# A nanobody against the helix and strand edge of a NIPSNAP protein

The target was a NIPSNAP domain-containing protein from Pseudomonadota, possibly just one domain of it: MIIEQRTYTVKPGAVPAYLDFYMREAMEVQKRHLPNMIGYFSTEFGTLNQIIHMWGYADLDERARCRAELYADPAWQTAVKKLLEMIEVMESKILVPAPFSPIQ

The starting nanobody, numbered sequentially rather than by an antibody scheme, was: QVQLQESGGGLVQAGGSLRLSCAASGTFYSILDMGWYRQAPGKERELVASILDNGSTNYADSVKGRFTISRDNAKNTVYLQMNSLKPEDTAVYYCAVLALIDLATERYRKYWGQGTQVTVSS

Folding the sequences together gives this model.
Amino acid sequence: MIIEQRTYTVKPGAVPAYLDFYMREAMEVQKRHLPNMIGYFSTEFGTLNQIIHMWGYADLDERARCRAELYADPAWQTAVKKLLEMIEVMESKILVPAPFSPIQ
Amino acid sequence: QVQLQESGGGLVQAGGSLRLSCAASGTFYSILDMGWYRQAPGKERELVASILDNGSTNYADSVKGRFTISRDNAKNTVYLQMNSLKPEDTAVYYCAVLALIDLATERYRKYWGQGTQVTVSS
């Protein structure tokens, strides 16, 4: 399994509004297309105003297919535009579990 | 670094029309989202309209049916056609883009224009 970690920097003070909107309007649409939410977090210390979320895929081909399906969904297109209003920076990392990792 | 060049603002009588343009230049790989925001004195900046690279649009309720957003991906330029203008549309209009600036991390960053004044007289 590979894990994609996505890190969003949102407007100062927008984390509660982002998470509330995500839960109500975006989460179920996103989970319909993405197979495995590993976790969804916000920062307490360090770099504030960040949302960090992680998704598991079998490989990069599965990631590409799932994300293409997601962005083709009109419900996601509507929801993501509202999320993009709050987002200032987005970035991604692809992680490979170490042999001793409890997540494999 | 991304630079935004806005044009097309000015003074217009109520019921009139304006067309705003914003061209993006500098160092970037692509632009996912382009949009127009506005800020009236004493108010918070609000979204007016936005458009994704696939052409999907979003409009504030207050401008639906009157304003049209479009983009030219070859020129990295976004346009706002504003028809049936009202005094309530008076504000500084800002262009914003979400640009891909680093392929290794798929990093996007939002950039803002300097703003262009739109004044609608009654």

The site ran along a target helix carrying K81, K82, L84 and E85, turned at I87, and continued down a strand from E88 to S92, with target E4, R6 and R63 nearby. The nanobody's CDR2 lay against the helix, while CDR3 paired with the strand through backbone hydrogen bonds. None of these binders was made or tested, so every structure and binding effect here is a prediction.

## Target K81 and the turn at I87

Trial 1 combined S56Y and K110I. In CDR2, S56 hydrogen-bonded to target K81. In CDR3, K110 hydrogen-bonded to the backbone of target L84 and I87, lay against target E88 and paired with its backbone. The mutations appeared severely detrimental to predicted binding, and the variant could not be placed reliably. Isoleucine has no side-chain hydrogen-bond donor, though the bulky tyrosine may also have been responsible.

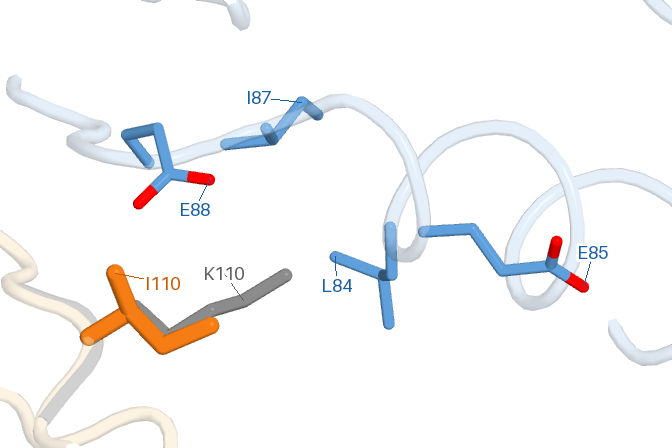
K110I near target L84, E85, I87 and E88, laid onto the earlier pose, with the old side chain gray, the new one orange and target residues blue. The close-ups each come from a single predicted structure, whose polar contacts are dashed; some don't hold up in repeat predictions, and the text doesn't count them.

Trial 2 tried K110R alone, keeping a positive charge at that turn. The model rated this binder likely looser than the current lead, still the starting design. Arginine reproduced the lysine's contacts, but CDR1's D33 lost touch with target L84. The larger side chain may have nudged the binder away there.

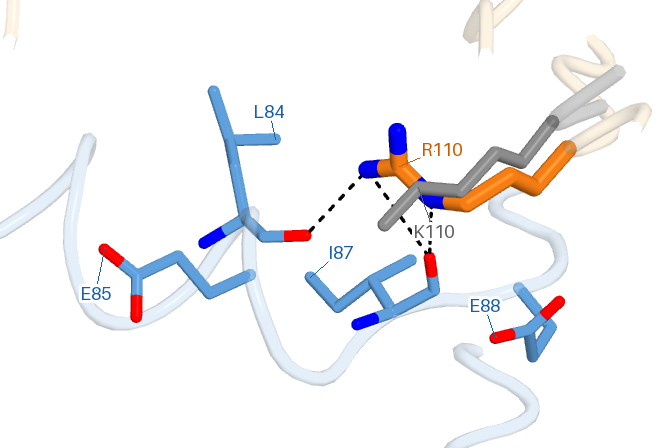
K110R beside target L84, E85, I87 and E88.

Trial 3 used S56D to put an acid in place of the serine bonded to target K81. What came back was a decline in predicted binding. D56 only grazed the lysine, and binder D33 again left target L84. Opposite charges need suitable geometry to pair, and this position apparently did not offer it.

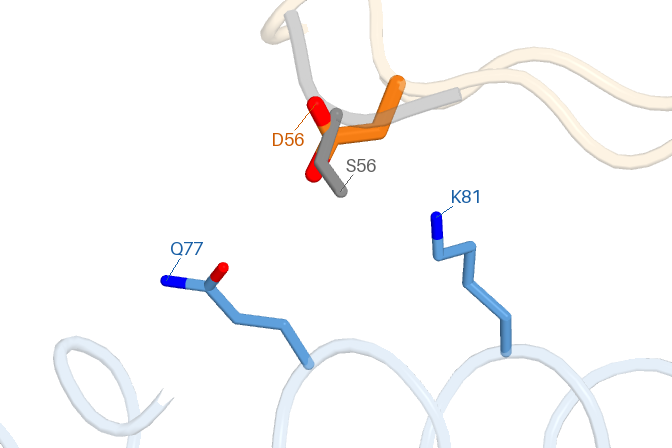
S56D with target Q77 and K81.

Trial 4 made S56P, R107N and K110T. Besides the two positions already explored, this changed CDR3's R107, which rested on target V89 and E91 and formed a salt bridge with the latter. The predicted effect was strongly unfavorable, with no dependable binding arrangement. Losing two positive charges beside an acidic strand was a plausible cause, as was the proline's constraint on CDR2.

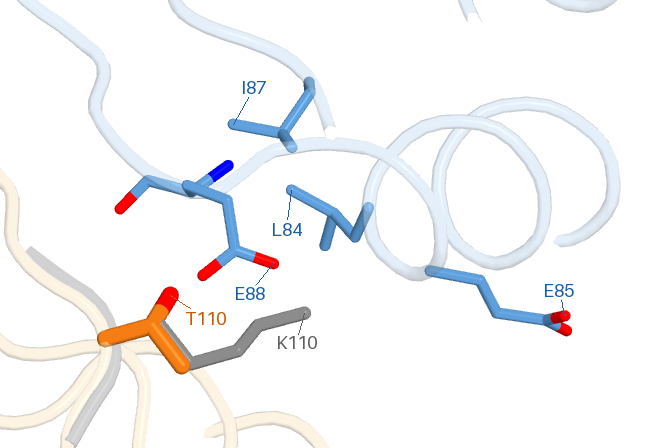
K110T laid onto the earlier pose, near target L84, E85, I87 and E88.

## The strand edge and the helix face

Trial 5 paired T57V with Y108P. T57 in CDR2 made a backbone hydrogen bond to target K81, while Y108 in CDR3 leaned on target M90 and paired with its backbone. The pair appeared highly detrimental in the prediction, which left the pose unresolved. Proline lacks the backbone NH used in strand pairing, making it the natural suspect, although it was not tested alone.

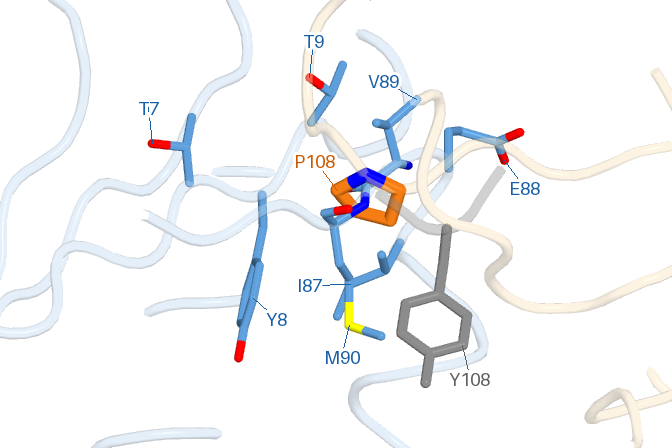
Y108P laid onto the earlier pose, with target residues including T7 to T9 and I87 to M90.

Trial 6 brought together L52N, T57Y and E106Y. CDR2's L52 and T57 both met target K81, and CDR3's E106 formed a salt bridge with target R63 while sitting near the like-charged target E4. This binder was modelled as much looser than the current lead and had no trustworthy placement. Any relief of repulsion may have been outweighed by losing the salt bridge and the leucine's nonpolar surface.

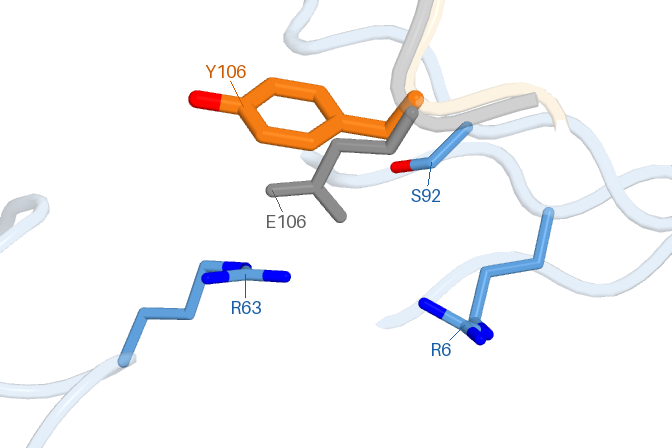
E106Y with target R6, R63 and S92.

Trial 7 tested N58D, adding a negative charge to a CDR2 residue that rested against target K81. The result was a drop in computed binding. The nanobody adopted a different pose, in which D58 had no lasting partner. In this background, the new charge seemed to disturb docking without earning a salt bridge.

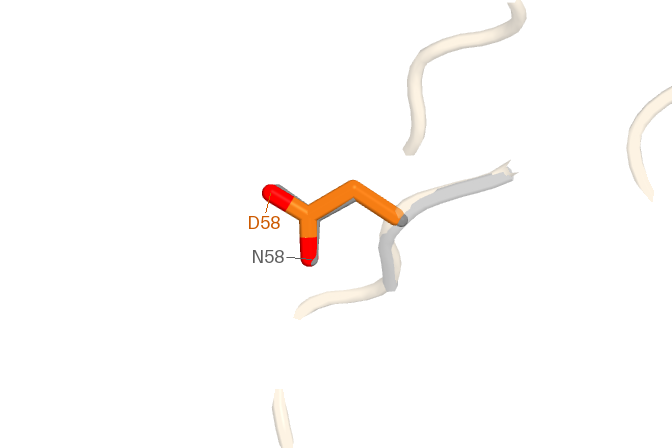
N58D with the old binder laid onto the new pose and no target residue close enough to draw.

Trial 8 combined S30F, N58R and K110R. S30 in CDR1 had no regular target contact, N58 met target K81, and K110 held the turn. The modelled effect was very unfavorable, and no convincing complex emerged. K110R alone had kept a pose, which pointed to the other mutations or the combination. R58 may have been repelled by target K81 and K82.

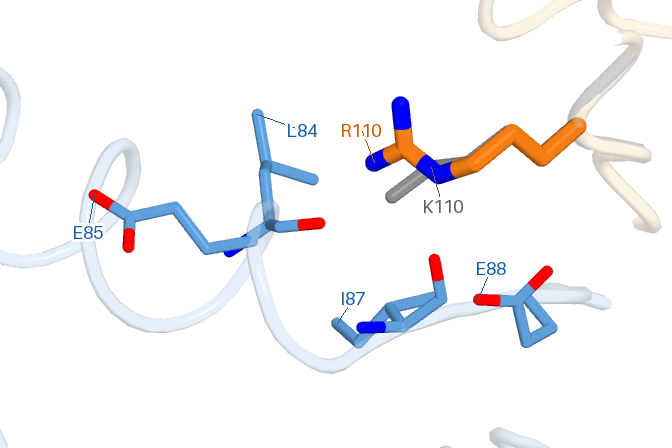
K110R laid onto the earlier pose, beside target L84, E85, I87 and E88.

## Where CDR2 and CDR3 meet the target

Trial 9 made S50T, S56D and K110R. S50 in CDR2 had no consistent partner, S56 bonded to target K81, and K110 bonded to the backbone at the turn. The set appeared beneficial to predicted binding and became the current lead.

The pose shifted. R110 added a hydrogen bond to the backbone of target E85 and a salt bridge with target E88, although it also approached the positive target K11. Binder L32 and L98 settled against target L84, and binder T105 bonded to target R6. Meanwhile, binder D33, L47 and L52 lost their helix contacts, and neither T50 nor D56 engaged the target consistently. Since S56D and K110R had each fared worse alone, the gain seemed to depend on the combination or on S50T, which was never isolated.

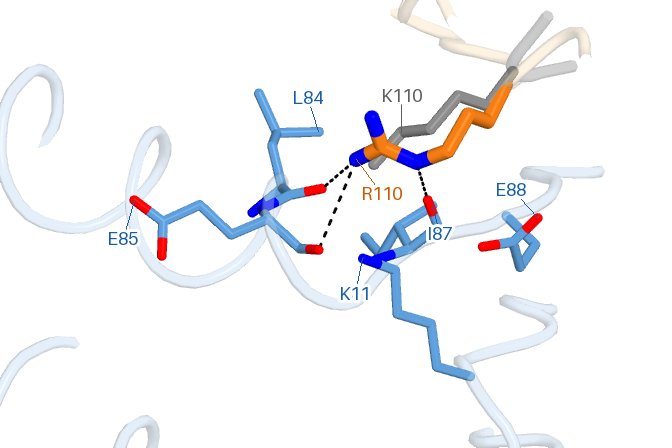
K110R with target K11, L84, E85, I87 and E88.

Trial 10 added N58D and R107K. By then N58 had drifted out of regular contact, while R107 bonded to the backbone of target M90 and lay along target M90, E91 and S92. The binder was predicted to be tighter than the current lead and replaced it.

In another shift of pose, D58 formed a salt bridge with target K82, despite the nearby acid of target E85. K107 lay on target V89 and made a salt bridge with target E91. Framework residue L47 regained target E85, T57 bonded to target K81, and T105 paired with target S92. Binder L98 loosened from target L84, and the backbone bonds from binder T105 and E106 to target R6 disappeared. Better charge pairing may explain the gain, but neither mutation could take sole credit, and N58D had done poorly in the starting background.

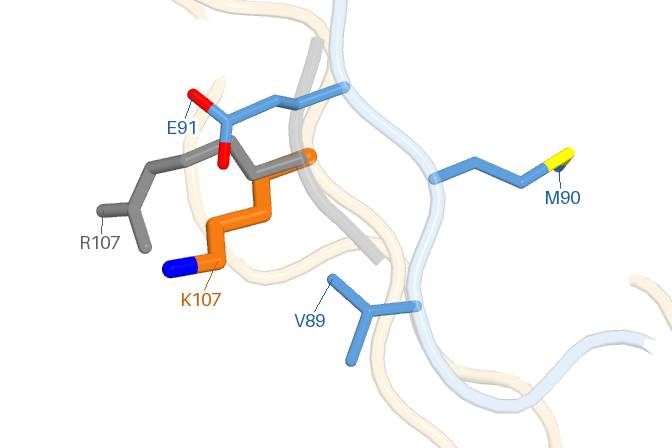
R107K near target V89, M90 and E91, with the old binder laid onto the new pose.

## The patch around target L84 and M90

Trial 11 placed two tryptophans in CDR3 with L98W and Y108W. L98 only brushed target L84, I87, E88 and M90, while Y108 lay on target M90 and paired with its backbone. What followed was a steep decline in predicted binding, with no credible pose. The large rings may have crowded the strand pairing.

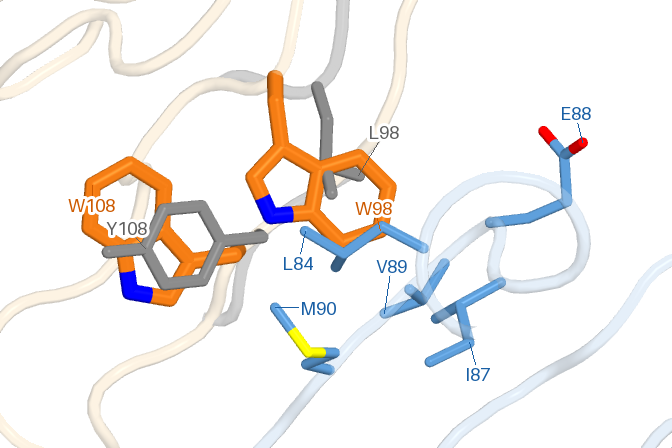
L98W and Y108W with target L84 and I87 to M90.

Trial 12 tried L98F and R110Y, changing the same lightly engaged leucine and the arginine bonded to the turn. The computed effect was heavily unfavorable, and the docking was uncertain. Tyrosine cannot reproduce arginine's charge or spread of hydrogen bonds, and phenylalanine may have fitted poorly at 98.

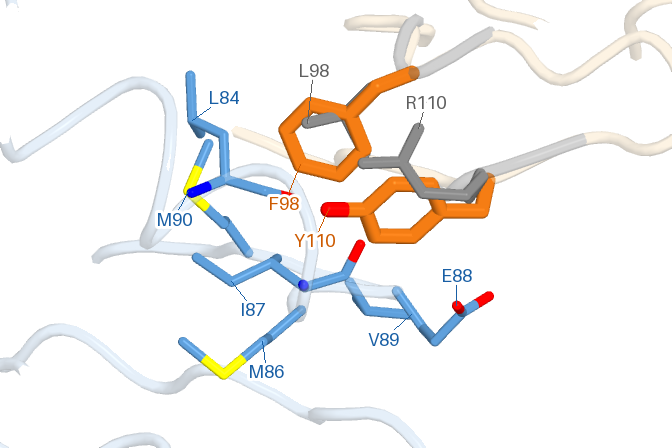
R110Y and L98F laid onto the earlier pose, with target L84 and M86 to M90.

Trial 13 made the single mutation D33M in CDR1, where the aspartate just skimmed target L84. It appeared beneficial to modelled binding and was carried into the current lead. M33 nestled against target L84 and E85. A flexible, nonpolar side chain probably suited the leucine better, while also removing a negative charge near the glutamate.

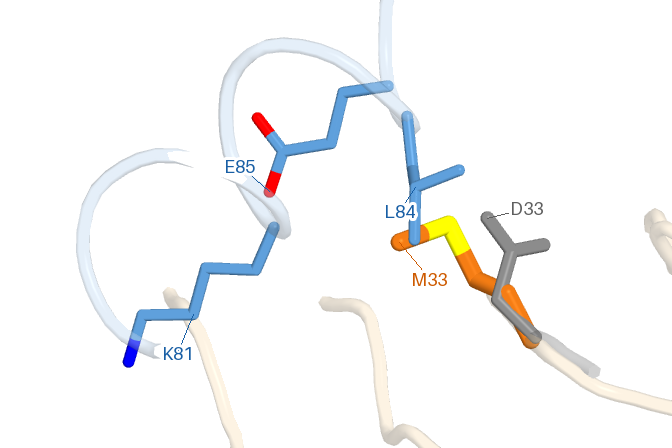
D33M with target K81, L84 and E85.

## The charged side chains along the site

Trial 14 combined T57A, D58S and R109S. T57 made its backbone bond to target K81, D58 paired with target K82 near target E85, and CDR3's R109 rested on target V89. This binder was predicted to be far looser than the current lead. A57 and S58 only grazed target K81, and S109 scarcely reached target E88 and V89. Binder M33 also lost its contact with target E85, and binder T50 its hydrogen bond to that residue. Trimming these side chains probably weakened the hold on both helix and strand.

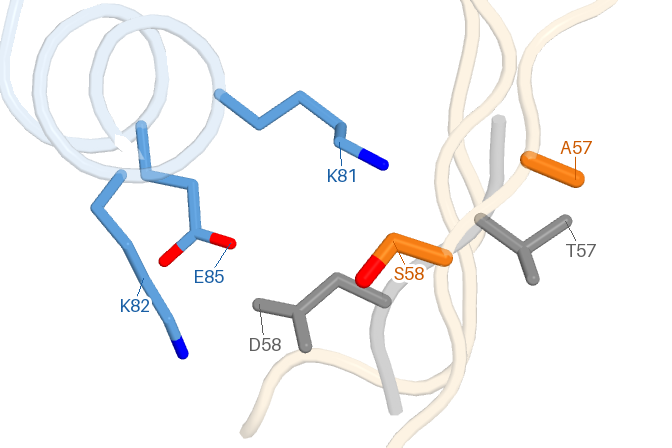
D58S and T57A with target K81, K82 and E85.

Trial 15 tested L98E alone, at the leucine that lightly met target L84, I87, E88 and M90. It brought a sharp fall in predicted binding and left no reliable pose. An acid was probably unwelcome among nonpolar residues and beside target E88. The leucine may also have supported the shape of CDR3.

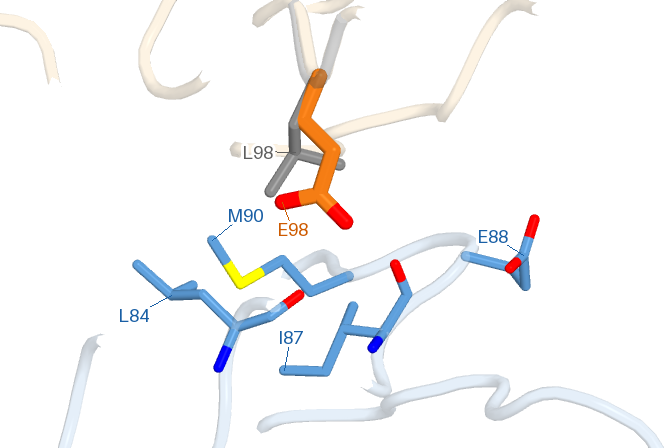
L98E laid onto the earlier pose, near target L84, I87, E88 and M90.

Trial 16 restored two starting residues with K107R and R110K. K107 lay on target V89 and E91, while R110 bonded to the backbone of target L84 and I87 and formed a salt bridge with target E88. The predicted effect was strongly unfavorable. Yet R107 kept its neighbors and made a salt bridge with target E91, and K110 retained the hold on target E88, trading the bond to target L84 for one to target E85. These small differences did not explain so large a loss.

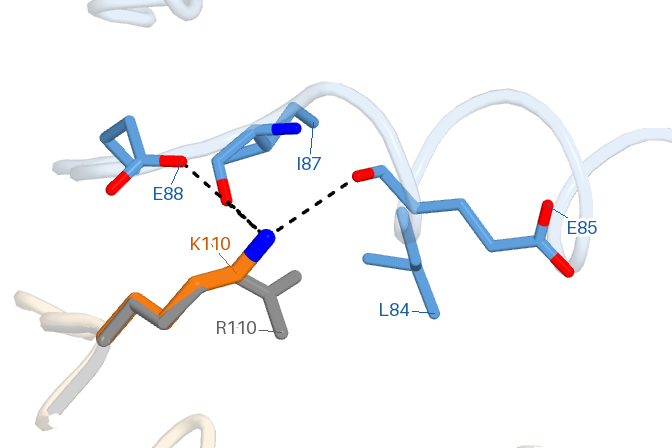
R110K with target L84, E85, I87 and E88.

Trial 17 made D58N and R110E, changing the residues that formed salt bridges with target K82 and E88, respectively. The pair appeared severely detrimental to computed binding, and no pose could be assigned with confidence. E110 would face backbone carbonyls and another acid, a likely source of repulsion, while N58 gave up the charge that matched target K82.

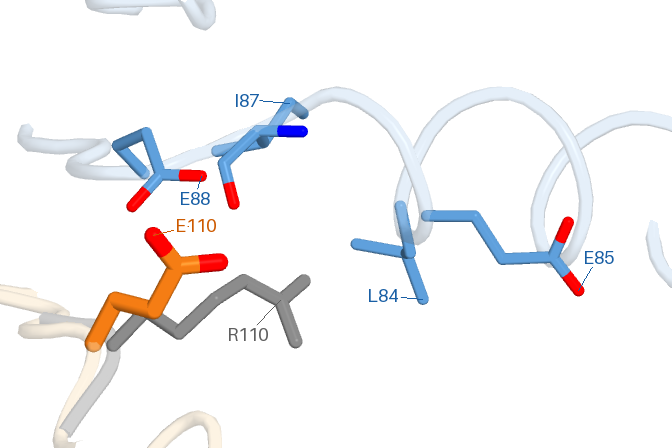
R110E laid onto the earlier pose, beside target L84, E85, I87 and E88.

## The whole interface

The best design came from trial 13 and carried D33M, S50T, S56D, N58D, R107K and K110R. It had a confidently modelled interface and was predicted to bind far better than the starting nanobody.

Its sequence was: QVQLQESGGGLVQAGGSLRLSCAASGTFYSILMMGWYRQAPGKERELVATILDNGDTDYADSVKGRFTISRDNAKNTVYLQMNSLKPEDTAVYYCAVLALIDLATEKYRRYWGQGTQVTVSS

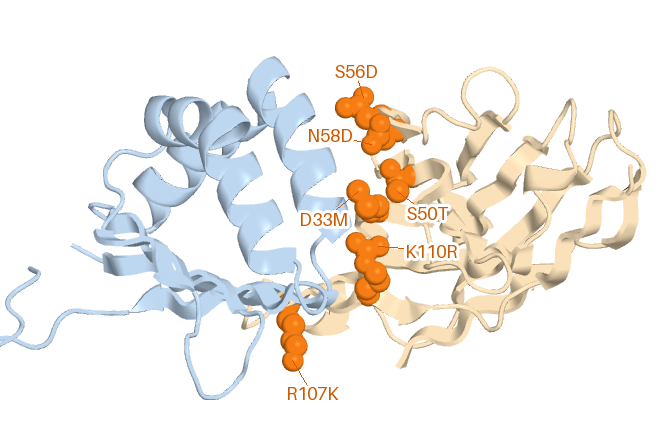
The final complex, with the target pale blue, the binder pale orange and side chains that differ from the start as orange spheres.

Along the target strand, the predictions favored preserving backbone pairing from binder T105, Y108 and R110 to target S92, M90 and E88. They favored long, positive side chains at binder 107 and 110, with lysine and arginine respectively in the best combination. Binder R109 covered target V89, and binder E106 paired with target R6 and R63.

On the helix, they favored nonpolar cover for target L84 from binder L32 and, most clearly, M33. Binder L47 and T50 met target E85, L52 and T57 held target K81, and an acid at binder 58 matched target K82 once the pose allowed it.

The predictions argued against an acid at binder 98. More tentatively, because these came with other mutations, they disfavored aromatics at 98, proline at 108, neutral or acidic residues at 110, and trimming 57, 58 and 109 together. Above all, they favored judging each mutation in context, since several that lowered predicted binding alone belonged to the best design.